# A minibinder for a Bacteroidales S24/S26 family peptidase

The target, an S24/S26 family peptidase from Bacteroidales: MQRVTLPNNVLLPEIIHLLKEGDTVIIKVKENSMLPFITGEHDSVVLQAANISKLTIGDIVLATLDDSRYVLHRIIAMRHGYITLMGDGNLYDKEICTEEAIAGQAIRIIKREKIIDCTAPAQRRKAAVWKALLPIRRYLLGIYKQIN

The starting binder: MKRKLYRVIFKMKNGEIPKIESKEPAVYVQYGGKSAIITPSEKYAKELLKELKEQGYDDAYIEVREVEQ

In silico complex, binder last:
Amino acid sequence: MQRVTLPNNVLLPEIIHLLKEGDTVIIKVKENSMLPFITGEHDSVVLQAANISKLTIGDIVLATLDDSRYVLHRIIAMRHGYITLMGDGNLYDKEICTEEAIAGQAIRIIKREKIIDCTAPAQRRKAAVWKALLPIRRYLLGIYKQIN
Amino acid sequence: MKRKLYRVIFKMKNGEIPKIESKEPAVYVQYGGKSAIITPSEKYAKELLKELKEQGYDDAYIEVREVEQ
Repeated sequence: MQRVTLPNNVLLPEIIHLLKEGDTVIIKVKENSMLPFITGEHDSVVLQAANISKLTIGDIVLATLDDSRYVLHRIIAMRHGYITLMGDGNLYDKEICTEEAIAGQAIRIIKREKIIDCTAPAQRRKAAVWKALLPIRRYLLGIYKQIN
Repeated sequence: MKRKLYRVIFKMKNGEIPKIESKEPAVYVQYGGKSAIITPSEKYAKELLKELKEQGYDDAYIEVREVEQ
């Protein structure tokens, strides 16, 4: 099964190459680091090349990290050429990278019954609310996991 | 280091992704009016091709690409 971090060293470089060529890439998400917005084992994400000048807080991006790790996480801060990423399902762990580390952007989430436009104003508001709720995220995720 | 990737190439019908359950590492891509499922596994690529043809993608085929890693 595929995971969000994509453990296959051969496929991930090809995904990055395809994105740089302007192709649309669809991956099945295996991990739950983006709960509740992306459900591992069930949801897929549609990726396209990121327009660096248009990236903003709340965008979901595929990023390469310094330790050869790859993440599909949300931008929570942008300062002086650095981007801070955090999985929606994470309570503490964050990643700091440069703009050059951004390999692509998730524009849609394919769920069982619907397709979600990540760039729609309603989705941006939900992301902003979720970010603001970080102090109680532990409890919200606990409730979410009990009913799902 | 050179590695082989197997691209199972097909044309989407009505813009919909084929109903294929992912059993091994694979990626869907869309380019130039074509779609592909890309996998490092030759065996899985052959299984995907068979499954696509069973779903009516009669023109589907496998393309092999070597990539530098």

The target site paired a helical surface (Leu11, Glu14, Ile15, Leu18) with a strand running from Thr24 to Lys28, flanked by loop residues including Val10, Asp23 and Lys30. The binder's second strand lay along this target strand, and its first reached Val10 and Glu14. All structures and binding effects here came from computation, not experiment. Each variant was compared with the template, the best design up to that point.

## The second strand and its preceding loop

In simulations of the complex, the serine 22 to glutamate variant was predicted to bind about as favorably as the template. The binder's loop serine had only grazed target Lys28, whereas glutamate rested against it and formed a salt bridge with target Lys30. Exposed charge pairs compete with water, which may explain the lack of gain. The template stayed unchanged.

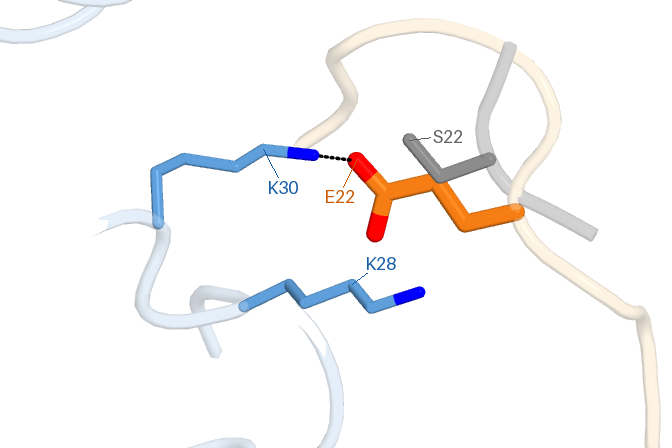
Serine 22 to glutamate near target Lys28 and Lys30, with the old side chain gray, the new one orange and target residues blue. The close-ups each come from a single predicted structure, whose polar contacts are dashed; the text follows the consensus of the predictions, so the two can differ.

Our model suggested that tyrosine 28 to asparagine hindered recognition. Tyrosine had lain against target Ile26 and hydrogen-bonded to it, backbone to backbone. Asparagine, a poor strand former, did neither and only brushed target Thr24. The binder shifted, and its Tyr31 left target Asp23.

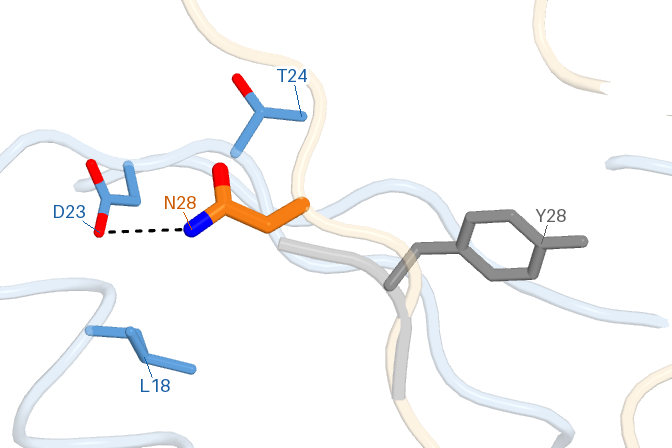
Tyrosine 28 to asparagine near target Leu18, Asp23 and Thr24, with the old binder overlaid on the new pose.

## Contacts around the target helix and strand

Leucine 5 to glutamine with arginine 7 to lysine was expected to leave the binder far less able to bind. Leucine had covered target Val10 and Glu14, and arginine had paired with Glu14. No reliable pose emerged, but since lysine kept the charge, losing the nonpolar leucine seemed the likelier cause.

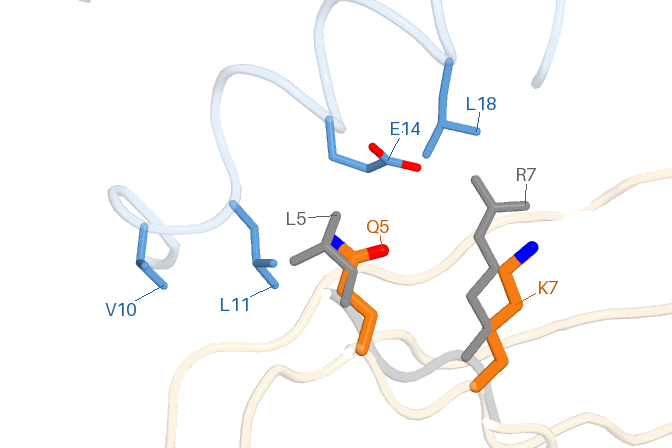
Leucine 5 to glutamine and arginine 7 to lysine near target Val10, Leu11, Glu14 and Leu18.

When arginine 3 to aspartate, leucine 5 to arginine and proline 40 to isoleucine entered together, predicted affinity fell. Position 3 lost target Val10, the new Arg5 hydrogen-bonded to Val10's backbone, and Ile40 touched Val10 as well as proline's old partner, Leu11. The pose shifted and gained contacts elsewhere, apparently without compensating.

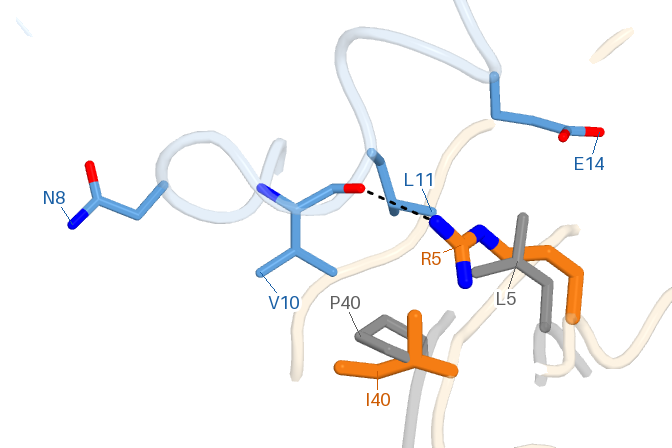
Leucine 5 to arginine and proline 40 to isoleucine near target Asn8, Val10, Leu11 and Glu14.

The variant combining tyrosine 28 to phenylalanine, glutamine 30 to leucine and proline 40 to lysine was predicted to bind less favorably than the template. Its placement was uncertain. The first two positions had supplied the backbone bonds to target Ile26 and Thr24, while the third put a charge where proline had met target Leu11.

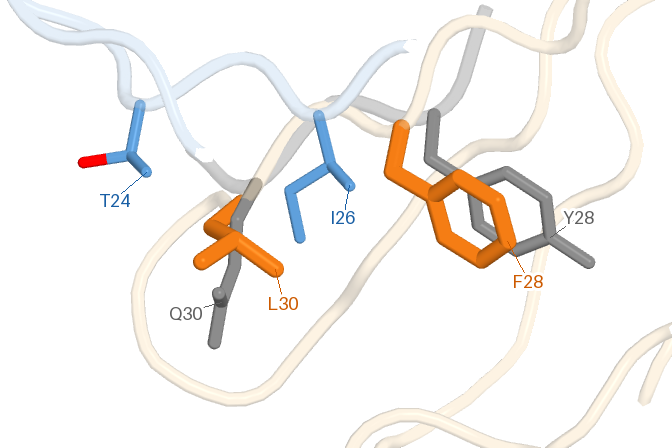
Tyrosine 28 to phenylalanine and glutamine 30 to leucine near target Thr24 and Ile26.

The model indicated that arginine 7 to glutamine with glutamine 69 to methionine impaired recognition. The terminal methionine settled on target Val10, which glutamine had scarcely reached, but position 7 lost its salt bridge to target Glu14. That trade may have been unfavorable here.

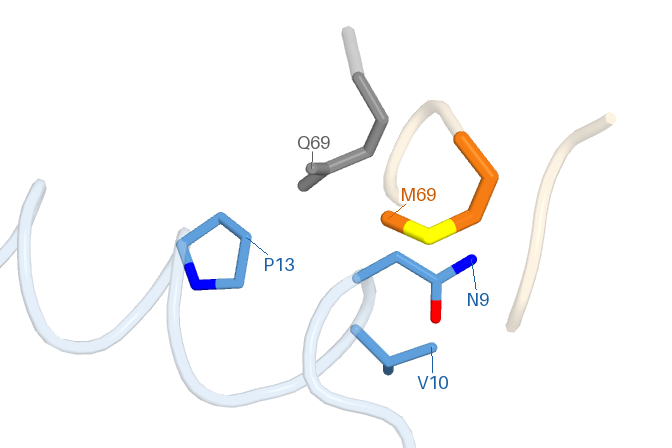
Glutamine 69 to methionine near target Asn9, Val10 and Pro13.

Arginine 3 to isoleucine with proline 25 to leucine was predicted to weaken binding. Arginine had leaned on target Val10, and the loop proline had skimmed target Asn8 and Leu11. With no dependable pose, contacts could not explain the loss.

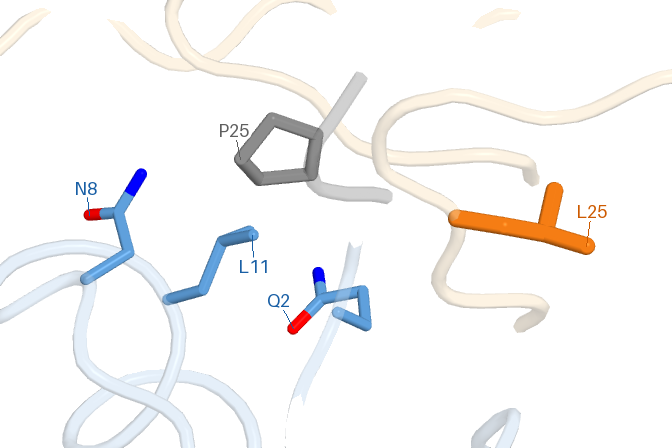
Proline 25 to leucine near target Gln2, Asn8 and Leu11, with the variant overlaid on the earlier pose.

With leucine 5 to isoleucine and serine 22 to alanine, computed affinity dropped sharply, and the binder found no clear placement. Serine had contributed little contact, so suspicion fell on position 5, where a chain branching nearer the backbone might fit target Val10 and Glu14 poorly.

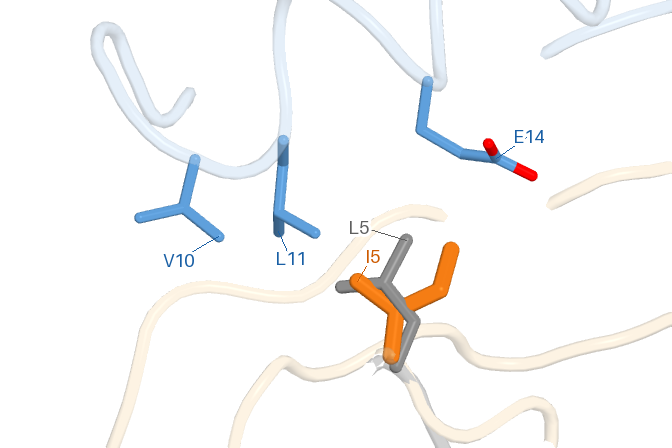
Leucine 5 to isoleucine near target Val10, Leu11 and Glu14.

The variant with proline 25 to tryptophan and glutamine 69 to tyrosine was computed to bind less favorably than the template. Both original residues had sat at the fringe, near target Leu11 and Val10 respectively. Bulky rings may have crowded it, although no trustworthy pose confirmed this.

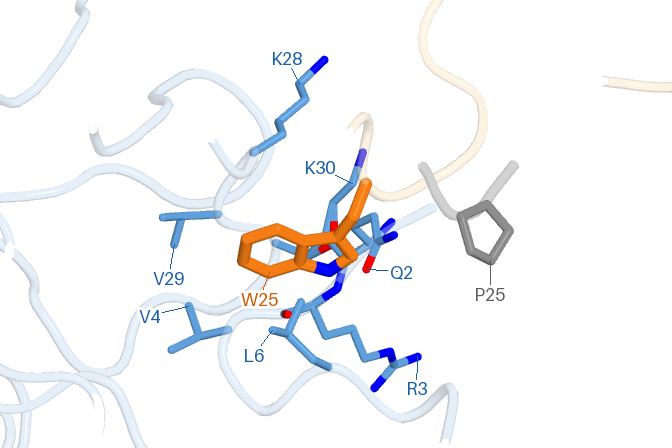
Proline 25 to tryptophan near target Gln2, Arg3, Val4, Leu6, Lys28, Val29 and Lys30, with the variant overlaid on the earlier pose.

Our model suggested that arginine 7 to leucine, alanine 26 to arginine and tyrosine 28 to valine severely hindered recognition. They removed the charge facing target Glu14, added a large charged residue near target Leu11 and shortened the side chain on target Ile26. The pose was unresolved, and no single cause could be identified.

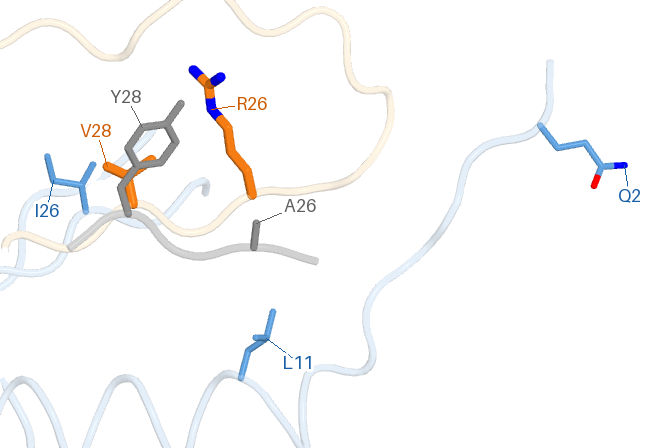
Tyrosine 28 to valine and alanine 26 to arginine near target Gln2, Leu11 and Ile26.

Arginine 7 to aspartate, valine 27 to isoleucine and tyrosine 31 to arginine were expected to leave the binder better able to bind. Isoleucine kept valine's contacts with target Leu11, Ile15 and Ile27 and also reached Val25, plausibly filling the hydrophobic patch more fully. Arg31 brought positive charge against target Asp23. Position 7 lost its salt bridge, which was evidently dispensable in this combination. All three mutations entered the template.

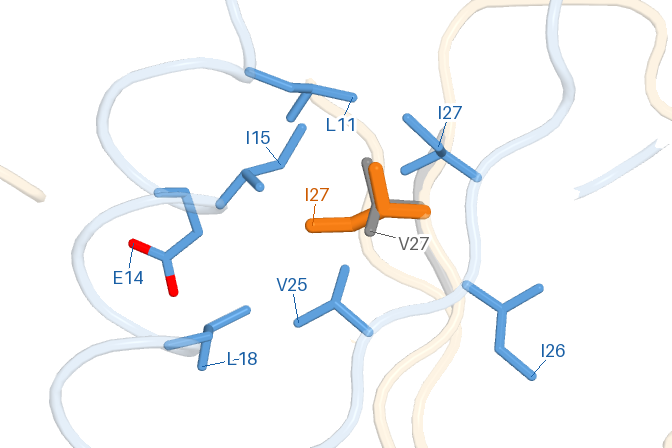
Valine 27 to isoleucine among target Leu11, Glu14, Ile15, Leu18, Val25, Ile26 and Ile27.

## The strand pairing and its charged flanks

When serine 22 to glutamate and glutamine 30 to isoleucine were introduced, predicted affinity rose. Glu22 again engaged target Lys28 and Lys30. Ile30 retained the backbone bond to target Thr24 and added side-chain contact with it. Glutamate alone had been neutral, hinting that the strand-favoring isoleucine mattered more, but that was on a different template. Both were carried forward.

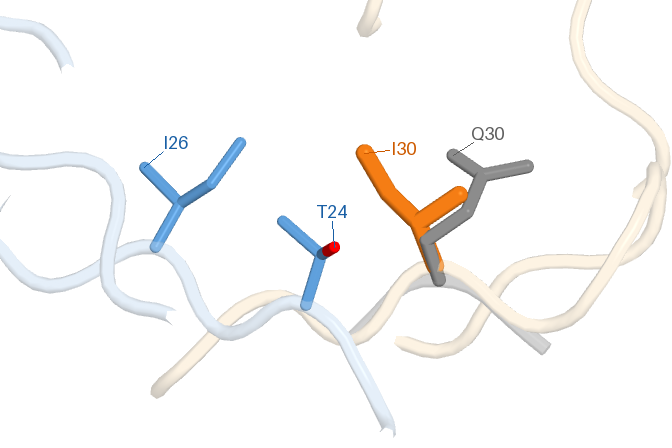
Glutamine 30 to isoleucine near target Thr24 and Ile26.

The variant with leucine 5 to glutamate, glutamate 22 to asparagine and isoleucine 30 to threonine was predicted to bind far less favorably, with no credible pose. Glu5 would have faced the like-charged target Glu14, while the other mutations removed the charge opposite target Lys30 and reduced the nonpolar surface on target Thr24.

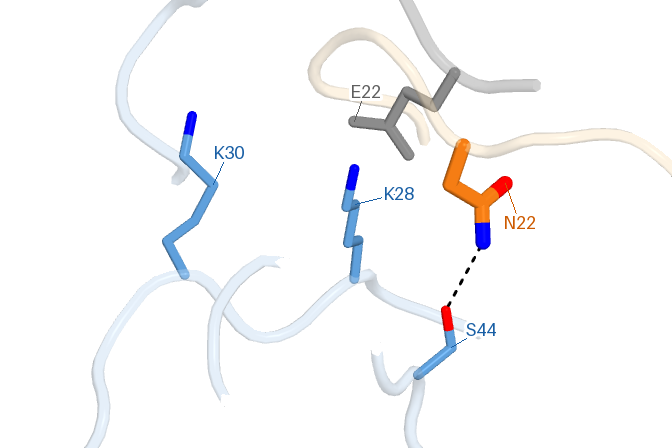
Glutamate 22 to asparagine near target Lys28, Lys30 and Ser44.

## The helix face and surrounding loops

The model suggested that isoleucine 38 to leucine hindered recognition. Both residues, on the binder's third strand, made only glancing contact with target Leu11, Glu14 and Leu18, so contacts left the result unexplained.

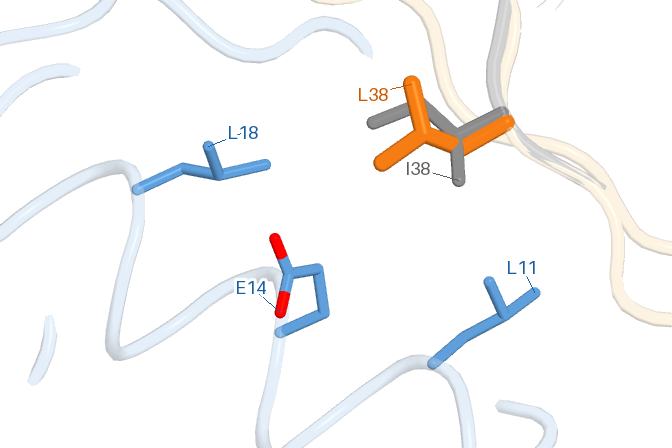
Isoleucine 38 to leucine near target Leu11, Glu14 and Leu18.

Leucine 5 to tryptophan, arginine 31 to histidine and arginine 65 to lysine were predicted to leave the binder much less able to bind. It adopted a different pose, with Trp5 away from target Glu14 and His31 lacking the salt bridge that Arg31 by then made with target Asp23. Lys65 preserved arginine's pairing with Glu14, which pointed toward the other two mutations.

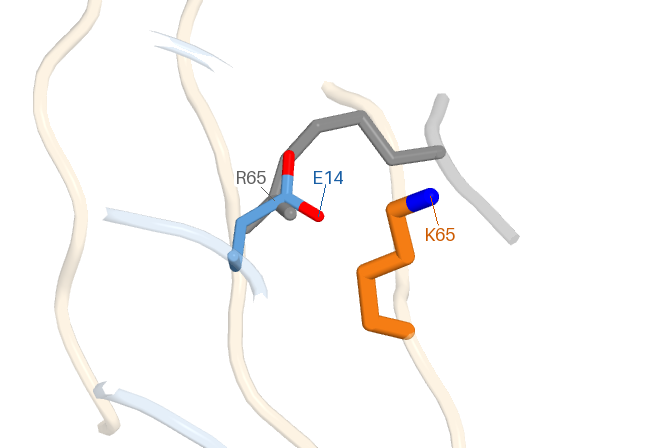
Arginine 65 to lysine near target Glu14, with the old binder overlaid on the new pose.

With glutamate 22 to leucine, proline 25 to aspartate and arginine 31 to glutamine, computed affinity roughly held. Salt bridges to target Lys30 and Asp23 disappeared, but Asp25 kept proline's contact with target Pro7, and Gln31 still touched Asp23. Binder Glu21 newly paired with target Lys28, perhaps compensating. The template was retained.

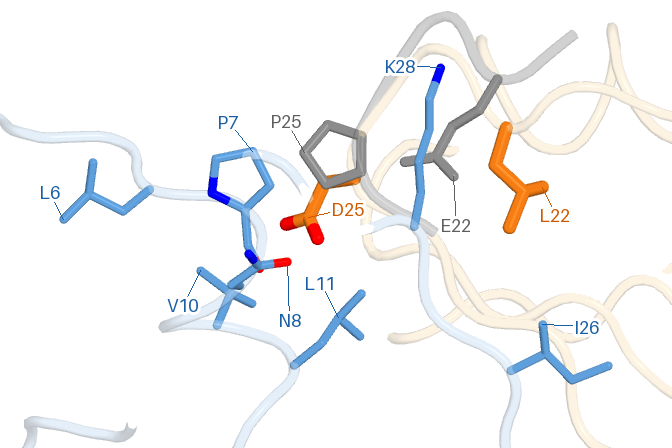
Proline 25 to aspartate and glutamate 22 to leucine near target Leu6, Pro7, Asn8, Val10, Leu11, Ile26 and Lys28.

## The position facing target Ile26

In simulations, the tyrosine 28 to phenylalanine variant was predicted to bind about as favorably as the template and was not adopted. Its ring and backbone both still engaged target Ile26, although binder Ile27 lost touch with target Val25. The hydroxyl therefore seemed unnecessary.

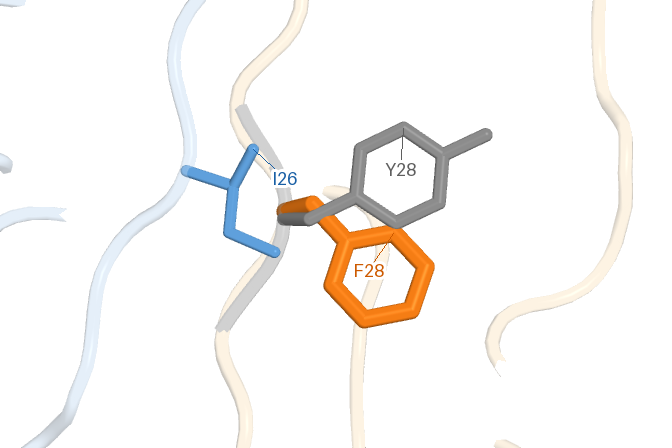
Tyrosine 28 to phenylalanine beside target Ile26.

Our model suggested that tyrosine 28 to threonine enhanced recognition, and it was kept. Threonine gave up the ring's contact with target Ile26 but preserved the backbone bond. It favors strands, as do tyrosine and phenylalanine but not asparagine, so backbone geometry may have mattered more than bulk. Valine also favors strands, but its poor result had come alongside other mutations.

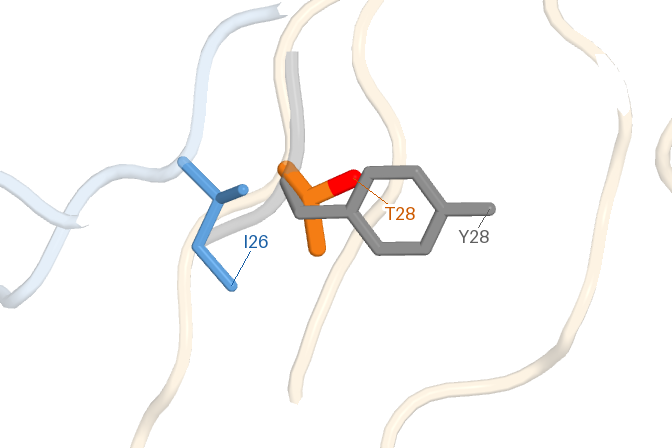
Tyrosine 28 to threonine beside target Ile26.

## What the target wants

The threonine variant was the best overall, confidently placed and predicted to bind far better than the starting design. It carried Asp7, Glu22, Ile27, Thr28, Ile30 and Arg31.

Its sequence: MKRKLYDVIFKMKNGEIPKIEEKEPAITVIRGGKSAIITPSEKYAKELLKELKEQGYDDAYIEVREVEQ

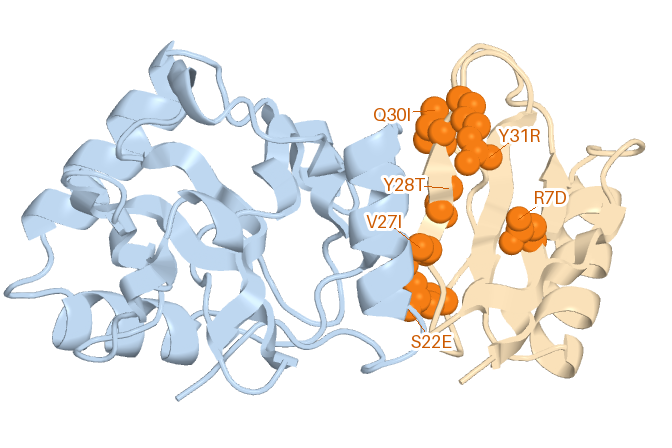
The final complex, with the target pale blue, the binder pale orange and side chains that differ from the start as orange spheres.

The predictions favored strand-forming residues at binder positions 28 and 30, here threonine and isoleucine, holding backbone bonds to target Ile26 and Thr24. Between them, binder Val29 covered target Leu18, while isoleucine at 27 fitted the hydrophobic patch of target Leu11, Ile15, Val25 and Ile27. At the rim, binder Glu22, Arg31 and Arg65 complemented target Lys30, Asp23 and Glu14, though the first two appeared replaceable.

The predictions also favored keeping binder Leu5 against target Glu14 and Pro40 against target Val10 and Leu11. Every variant altering either fared worse, as did those with bulky hydrophobic residues at position 25, though always alongside other mutations. The clearest single mutations to avoid were asparagine at 28 and leucine at 38.